# Tuning a minibinder against a Pedobacter ester cyclase

The target is an ester cyclase from Pedobacter.

Target sequence: MIKVLTKKNNMDNQVEKNKAICKVFFDELFNQKNIDAIDKFVDSSVTIQNPFPGQRSGADGYRDISQIYNLAFPDLKISFNNIIGDGDKVTCHFTLEGTHKDVFMNVPATGIKVKYDLVYILKFSNEKITGHWSLEDSLSVLQQIGAVSI

Starting minibinder: GERVLVDFFIKAFLAQYKGKSYLVALIFYVYEDEEGNLSLASKILAIRDKKGKDPDPDLAYEIVQKVEEKKKKVFAALLKAKGNEIPTIKIN

The predicted pose of the binder on its target:
Amino acid sequence: MIKVLTKKNNMDNQVEKNKAICKVFFDELFNQKNIDAIDKFVDSSVTIQNPFPGQRSGADGYRDISQIYNLAFPDLKISFNNIIGDGDKVTCHFTLEGTHKDVFMNVPATGIKVKYDLVYILKFSNEKITGHWSLEDSLSVLQQIGAVSI
Amino acid sequence: GERVLVDFFIKAFLAQYKGKSYLVALIFYVYEDEEGNLSLASKILAIRDKKGKDPDPDLAYEIVQKVEEKKKKVFAALLKAKGNEIPTIKIN
């Protein structure tokens, strides 16, 4: 009885730590543009699913994410809509806002302000991100900047 | 060798999954290598339910995994589609 309750409480504490890491990490990475945060919070062999074409694997792929967004949207800001933890995973739902000032997904700068949602699912081990899945609603961005009409 | 991006295009399909339909939009990137050989890469841009809303993140993750499992079938249907045709593909 006592051991079971203690183990459950430790898992809940770990989930809350992982949620806090996501909040700190993605604020540092996107809002503060601190690429050094990657080495602190991301495992070097992190797996990345649904990457941008040409995005590198591992932690270098996270550096590529930062570069893609900071180039295209130098005034980028994110806000957290929701952070949900379960087991070794954290789901982050963000809103991203920015002005399209340079190439994004091969579309040259338009000067158009965009606002859209993205979802990350992060897998954790030893308080580091070991897996990354994302759906960034890039279709909405491409529609807003006039590159696509679907 | 290094590949050069020479084209891109967007396609969408209706994924039938567990009795429901979801619009899945993809961007395709066409690369050419130093020998002139073409290759294709893709990224899922969006998933929408019939109300035009994003599905729950866990369901979206499942759909992406199933699309990857049936990647050859999905790509064959999308590359065969003409104009603004939106093929329906079962991914269960």

Every structure and binding outcome here comes from computation, not from experiment.

## The binder's strands

The first mutant is p.Leu45Met. In the binder's third strand, Leu45 rests against the target's Met105, Ser138 and Leu139 and shares a backbone hydrogen bond with Ser138. True or false: this swap strengthens binding?

Prediction: False; modelled binding is essentially unchanged, and the starting design remains the incumbent, or best design so far. Methionine is hydrophobic and close to leucine in size, which may explain the tie, but the mutant's placement is too uncertain to describe its contacts.

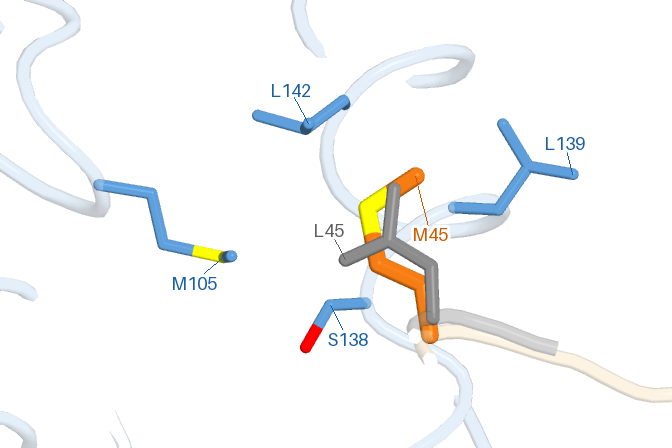
The p.Leu45Met swap, with the old side chain in gray, the new one in orange, and target residues Met105, Ser138, Leu139 and Leu142 in blue. Dashes in these pictures mark polar contacts in a single prediction; the text goes by what most predictions agree on, which may be fewer bonds.

In the binder's second strand, Tyr29 leans on the target's Pro53. Is p.Tyr29Phe, which keeps the ring and removes its hydroxyl, harmful or helpful?

Prediction: Harmful, apparently, so the incumbent stays. No reliable bound arrangement emerges for this mutant. Phenylalanine should also be able to lie against a proline, so the known contact does not explain the loss.

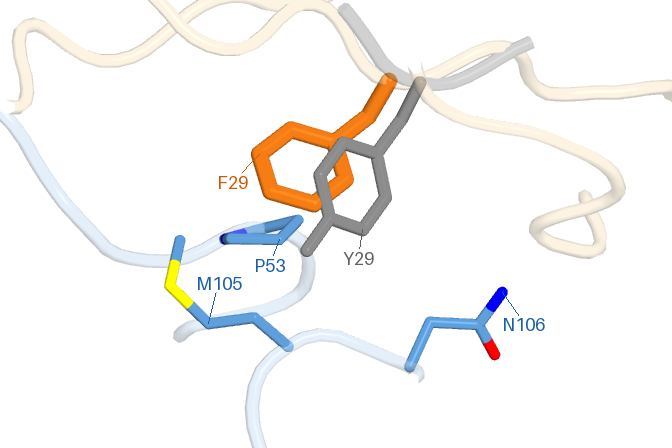
The p.Tyr29Phe swap beside target residues Pro53, Met105 and Asn106.

Phe8, in the binder's first strand, touches Asn106 in a target loop. What is the verdict on p.Phe8Val?

Prediction: Beneficial, and this mutant becomes the incumbent. Val8 still reaches Asn106, although the binder's Leu5 loses its contact with that residue. A compact, branched side chain may fit beside the loop more easily than a large ring, and valine is generally well suited to strands.

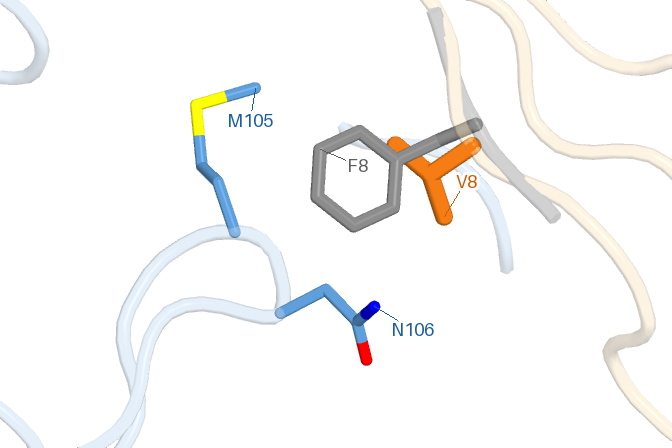
The p.Phe8Val swap with target residues Met105 and Asn106.

Ile44, in the binder's third strand, makes a hydrogen bond through its backbone to the target's Asn50. How does predicted affinity change with p.Ile44Glu?

Prediction: It falls sharply, and the swap is dropped. The mutant cannot be placed on the target with confidence. Even a backbone bond depends on the strand sitting in position, and a charged side chain with less preference for strands may disturb that arrangement.

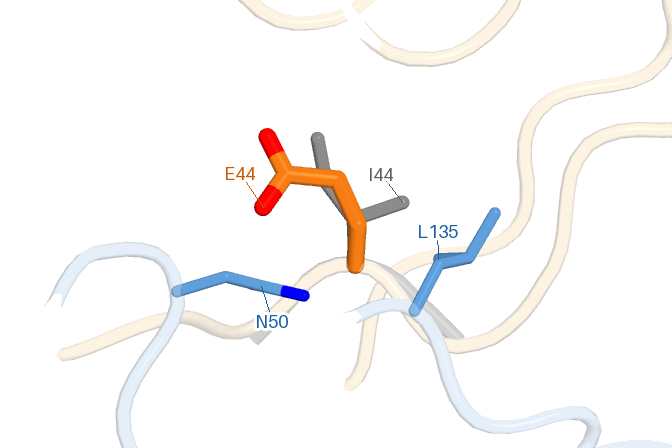
The p.Ile44Glu swap with target residues Asn50 and Leu135.

## The helix and the third strand

On the binder's helix, Val64 sits against the target's Trp133. Does p.Val64Ser impair binding?

Prediction: No, computed binding improves greatly, and Ser64 joins Val8 in the incumbent. Serine stays in contact with Trp133 and adds a hydrogen bond to it, while the binder's Ile10 eases away from the target's Val148. Tryptophan is mostly hydrophobic but carries a ring NH, so a small polar partner plausibly offers something valine cannot.

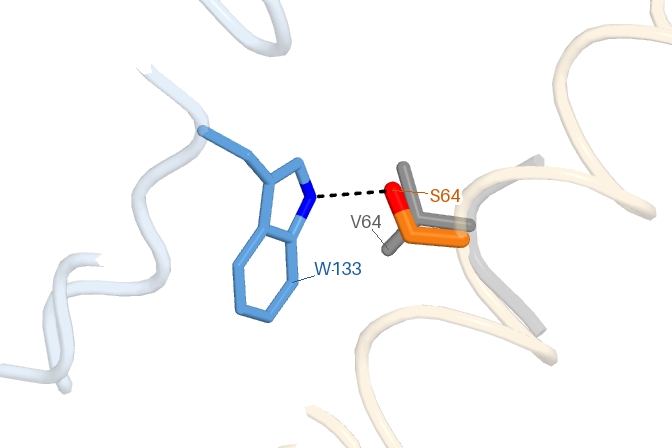
The p.Val64Ser swap next to the target's Trp133.

In this incumbent, the binder's Ile44 touches the target's Leu135 as well as making its backbone bond to Asn50. Does p.Ile44Met favour or disfavour binding?

Prediction: It does neither in the model, and isoleucine stays. Met44 keeps both contacts. Since methionine is unbranched, hydrophobic character seems to matter more here than exact shape.

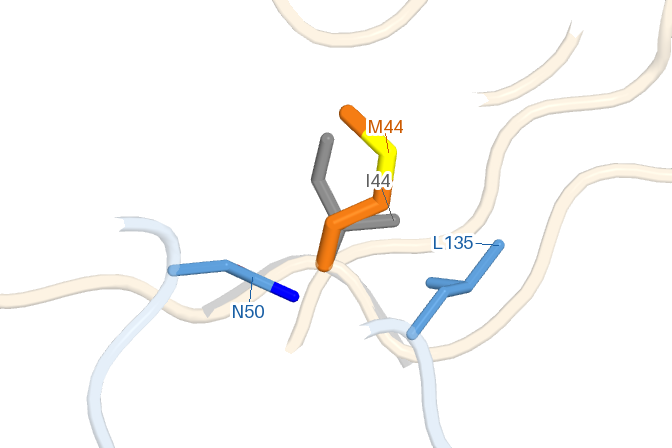
The p.Ile44Met swap with target residues Asn50 and Leu135.

Farther along the strand, the binder's Arg48 forms a salt bridge with the target's Asp137. True or false: p.Arg48Glu strengthens binding?

Prediction: False; binding is expected to be much weaker, and Arg48 is retained. The mutant has no dependable bound structure to inspect. The likely cause is the charge reversal, which removes an attraction and would put two negative side chains close together.

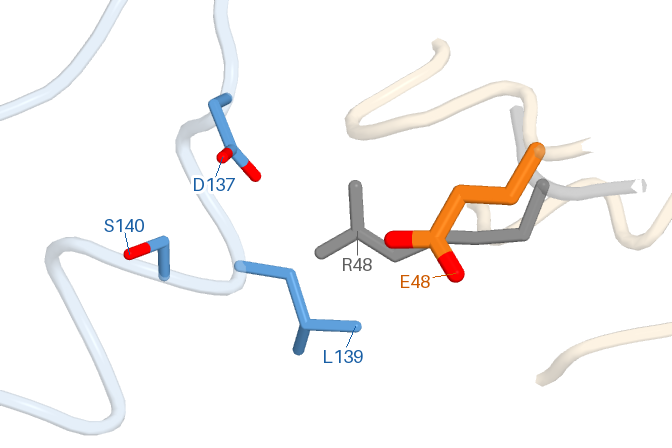
The p.Arg48Glu swap with target residues Asp137, Leu139 and Ser140.

## Hydrophobic and aromatic contacts

Ile10, in the binder's first strand, now only grazes the target's Leu142 and Val148. Is p.Ile10Leu harmful or helpful?

Prediction: Neither, apparently, and the incumbent is unchanged. Leu10 makes fuller contact with Val148 without any clear computed benefit. That suggests this contact contributes little, consistent with its loss in the successful p.Val64Ser mutant.

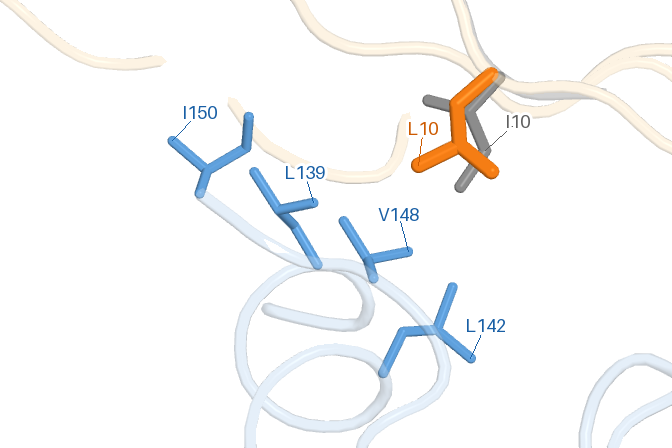
The p.Ile10Leu swap among target residues Leu139, Leu142, Val148 and Ile150.

Tyr61 extends from the binder's helix to lie against Ile121 and Trp133 on the target's strands. What is the verdict on p.Tyr61Arg?

Prediction: Strongly detrimental, so tyrosine stays. The model finds no convincing way to seat this mutant. A broad aromatic ring probably suits these two hydrophobic neighbours far better than a flexible chain ending in a charge.

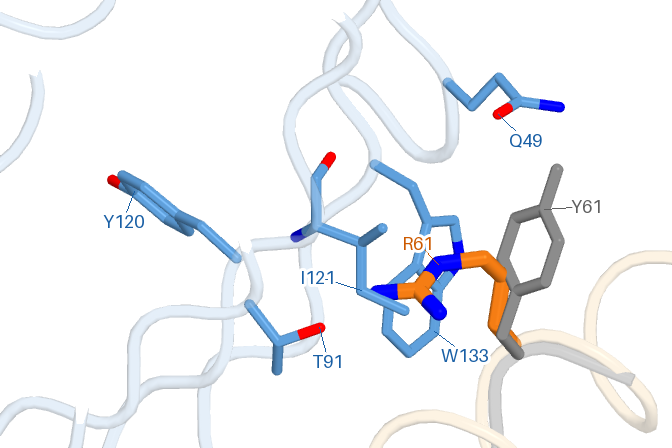
The p.Tyr61Arg mutant laid onto the incumbent's pose, with target residues Gln49, Thr91, Tyr120, Ile121 and Trp133.

The next mutant applies p.Tyr29Phe to the incumbent carrying Val8 and Ser64. Here the binder's Tyr29 touches the target's Pro53 and also hydrogen-bonds to the backbone of Met105. What happens to predicted affinity?

Prediction: It holds steady, and Tyr29 is kept. Phe29 lacks the hydrogen bond but rests against Pro53, Met105 and Asn106, and the binder's Leu5 regains its contact with Asn106. The added packing may offset the lost bond. The same swap is unfavourable in the starting design, so its effect appears to depend on the surrounding sequence.

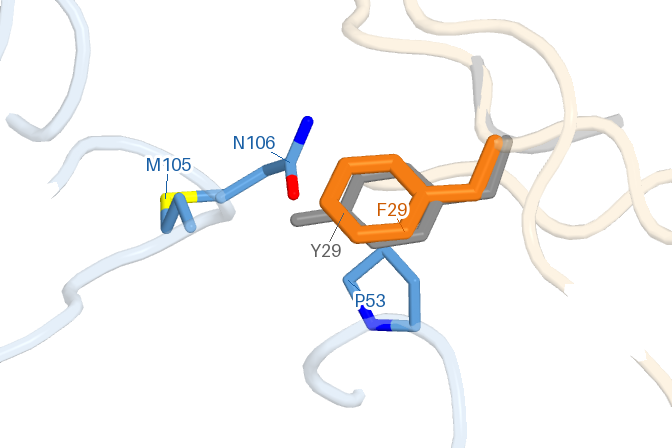
The p.Tyr29Phe swap with target residues Pro53, Met105 and Asn106.

The binder's Leu45 now nestles among the target's Met105, Ser138, Leu139 and Leu142, still sharing a backbone hydrogen bond with Ser138. Does p.Leu45Phe impair binding?

Prediction: Yes, modelled binding is severely impaired, and the swap is discarded. The mutant's position on the target is uncertain. A rigid ring may be too bulky for a space that accommodates leucine and, in the starting design, seems to tolerate flexible methionine.

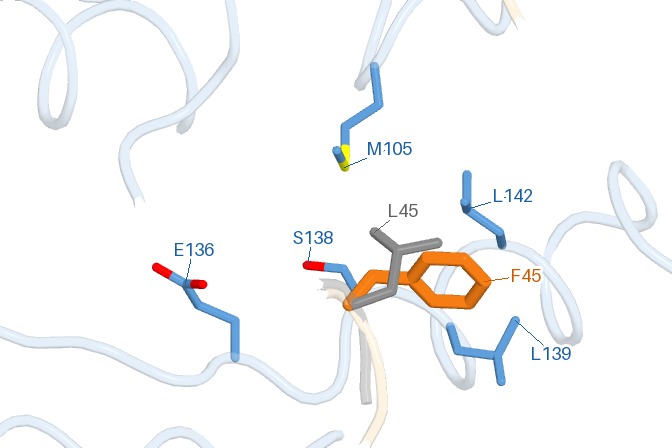
The p.Leu45Phe mutant laid onto the incumbent's pose, with target residues Met105, Glu136, Ser138, Leu139 and Leu142.

## Along the target from Trp133 to Leu139

The binder's Ser64 both touches and hydrogen-bonds to the target's Trp133. Does p.Ser64Leu favour or disfavour binding?

Prediction: It heavily disfavours computed binding, so serine remains. Leu64 contacts Trp133 and also reaches the target's Asn50, but the hydrogen bond is gone. Both valine and leucine fare far worse than serine, suggesting that a small hydrogen-bonding group is worth more here than extra hydrophobic surface.

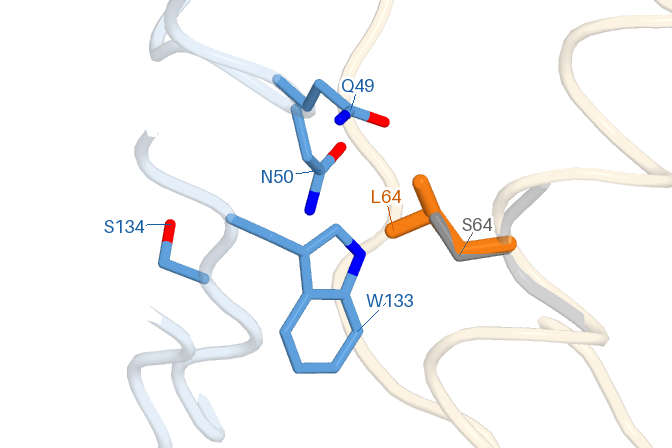
The p.Ser64Leu swap with target residues Gln49, Asn50, Trp133 and Ser134.

The binder's Ile44 has its side chain against the target's Leu135 and its backbone bonded to Asn50. True or false: p.Ile44Ser strengthens binding?

Prediction: False; predicted binding gets weaker, and the incumbent stands. Ser44 preserves the backbone bond but loses touch with Leu135. The binder's Asp54 also no longer sits near the like-charged target Asp137, yet that does not rescue the mutant. Taken with the glutamate and methionine results, this points to a need for a sizeable nonpolar side chain, perhaps for packing or for steadying the strand.

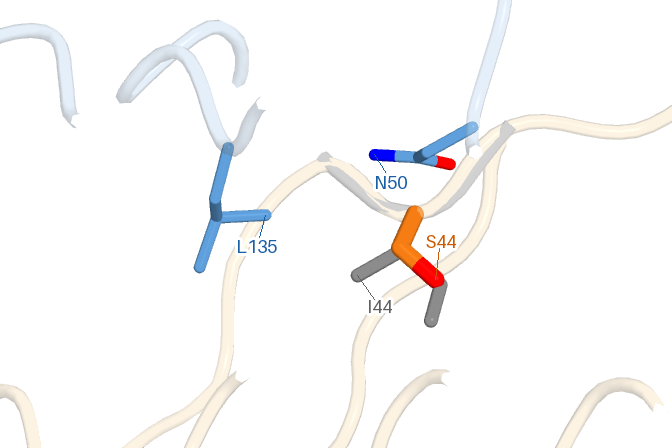
The p.Ile44Ser swap with target residues Asn50 and Leu135.

On the binder's helix, Tyr61 lies across the target's Ile121 and Trp133. Is p.Tyr61Gln harmful or helpful?

Prediction: Very harmful, apparently, and Tyr61 stays. No trustworthy complex emerges for this mutant. Glutamine is uncharged, so charge alone cannot account for both poor results at this position. The loss of the aromatic ring is the likelier common cause.

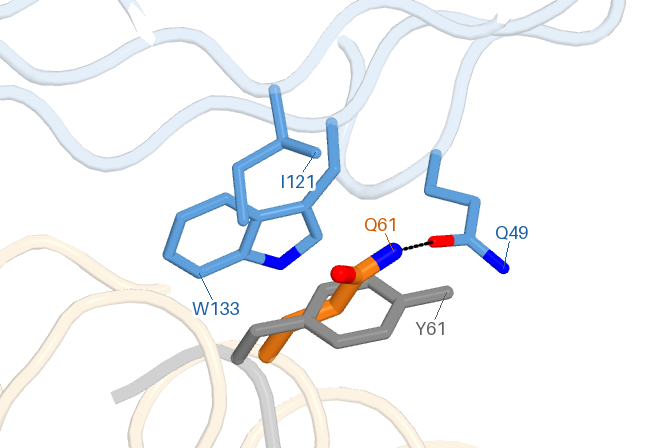
The p.Tyr61Gln swap with target residues Gln49, Ile121 and Trp133.

The binder's Leu45 contacts the target's Met105, Ser138, Leu139 and Leu142, with a backbone hydrogen bond to Ser138. What is the verdict on p.Leu45Ile, which moves the side chain's branch closer to the backbone?

Prediction: Beneficial, and the mutant becomes the incumbent. Ile45 touches Ser138 and Leu139 but no longer Met105 or Leu142, and its backbone hydrogen bond shifts to Leu139. Isoleucine favours strand geometry and may set the backbone more comfortably against the target without the bulk of phenylalanine.

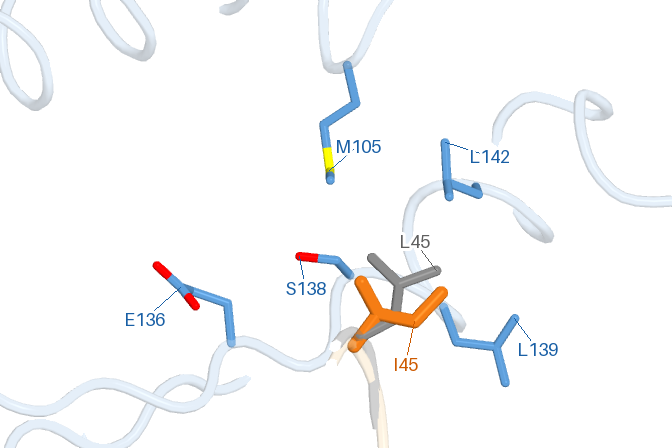
The p.Leu45Ile swap with target residues Met105, Glu136, Ser138, Leu139 and Leu142.

## The whole interface

The best design overall carries p.Phe8Val, p.Leu45Ile and p.Val64Ser. It is predicted to bind far better than the starting design, and its interface is modelled with confidence.

Final minibinder: GERVLVDVFIKAFLAQYKGKSYLVALIFYVYEDEEGNLSLASKIIAIRDKKGKDPDPDLAYEISQKVEEKKKKVFAALLKAKGNEIPTIKIN

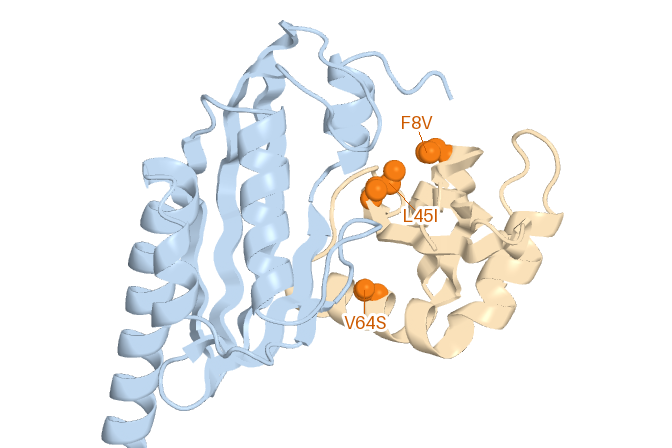
The final complex, with the target in pale blue, the binder in pale orange, and side chains that differ from the start as orange spheres.

The predictions favour a binder that meets this target with both a strand and a helix. Along the binder's third strand, positions 44 and 45 make backbone hydrogen bonds to the target's Asn50 and Leu139. Position 44 does best with a hydrophobic residue such as isoleucine or methionine, although its contact with the target's Leu135 is absent from the final model. At position 45, isoleucine leads the residues tried. Positive charges flank this stretch: the binder's Arg48 pairs with the target's Asp137, and Lys43, which no mutant tests, pairs with Glu136.

On the helix, the predictions favour an aromatic ring at position 61 and a small hydrogen-bonding residue at 64, both against the target's Trp133. In the final model, Tyr61 also touches the target's Ile121 and hydrogen-bonds to Gln49. Elsewhere on the binder, valine is preferred to phenylalanine at 8, isoleucine and leucine serve about equally at 10, and tyrosine is the safer choice at 29.

The changes to avoid, by these predictions, are a charged or small polar residue at 44, a bulky ring at 45, a negative charge at 48, loss of the ring at 61, and a hydrophobic replacement for serine at 64.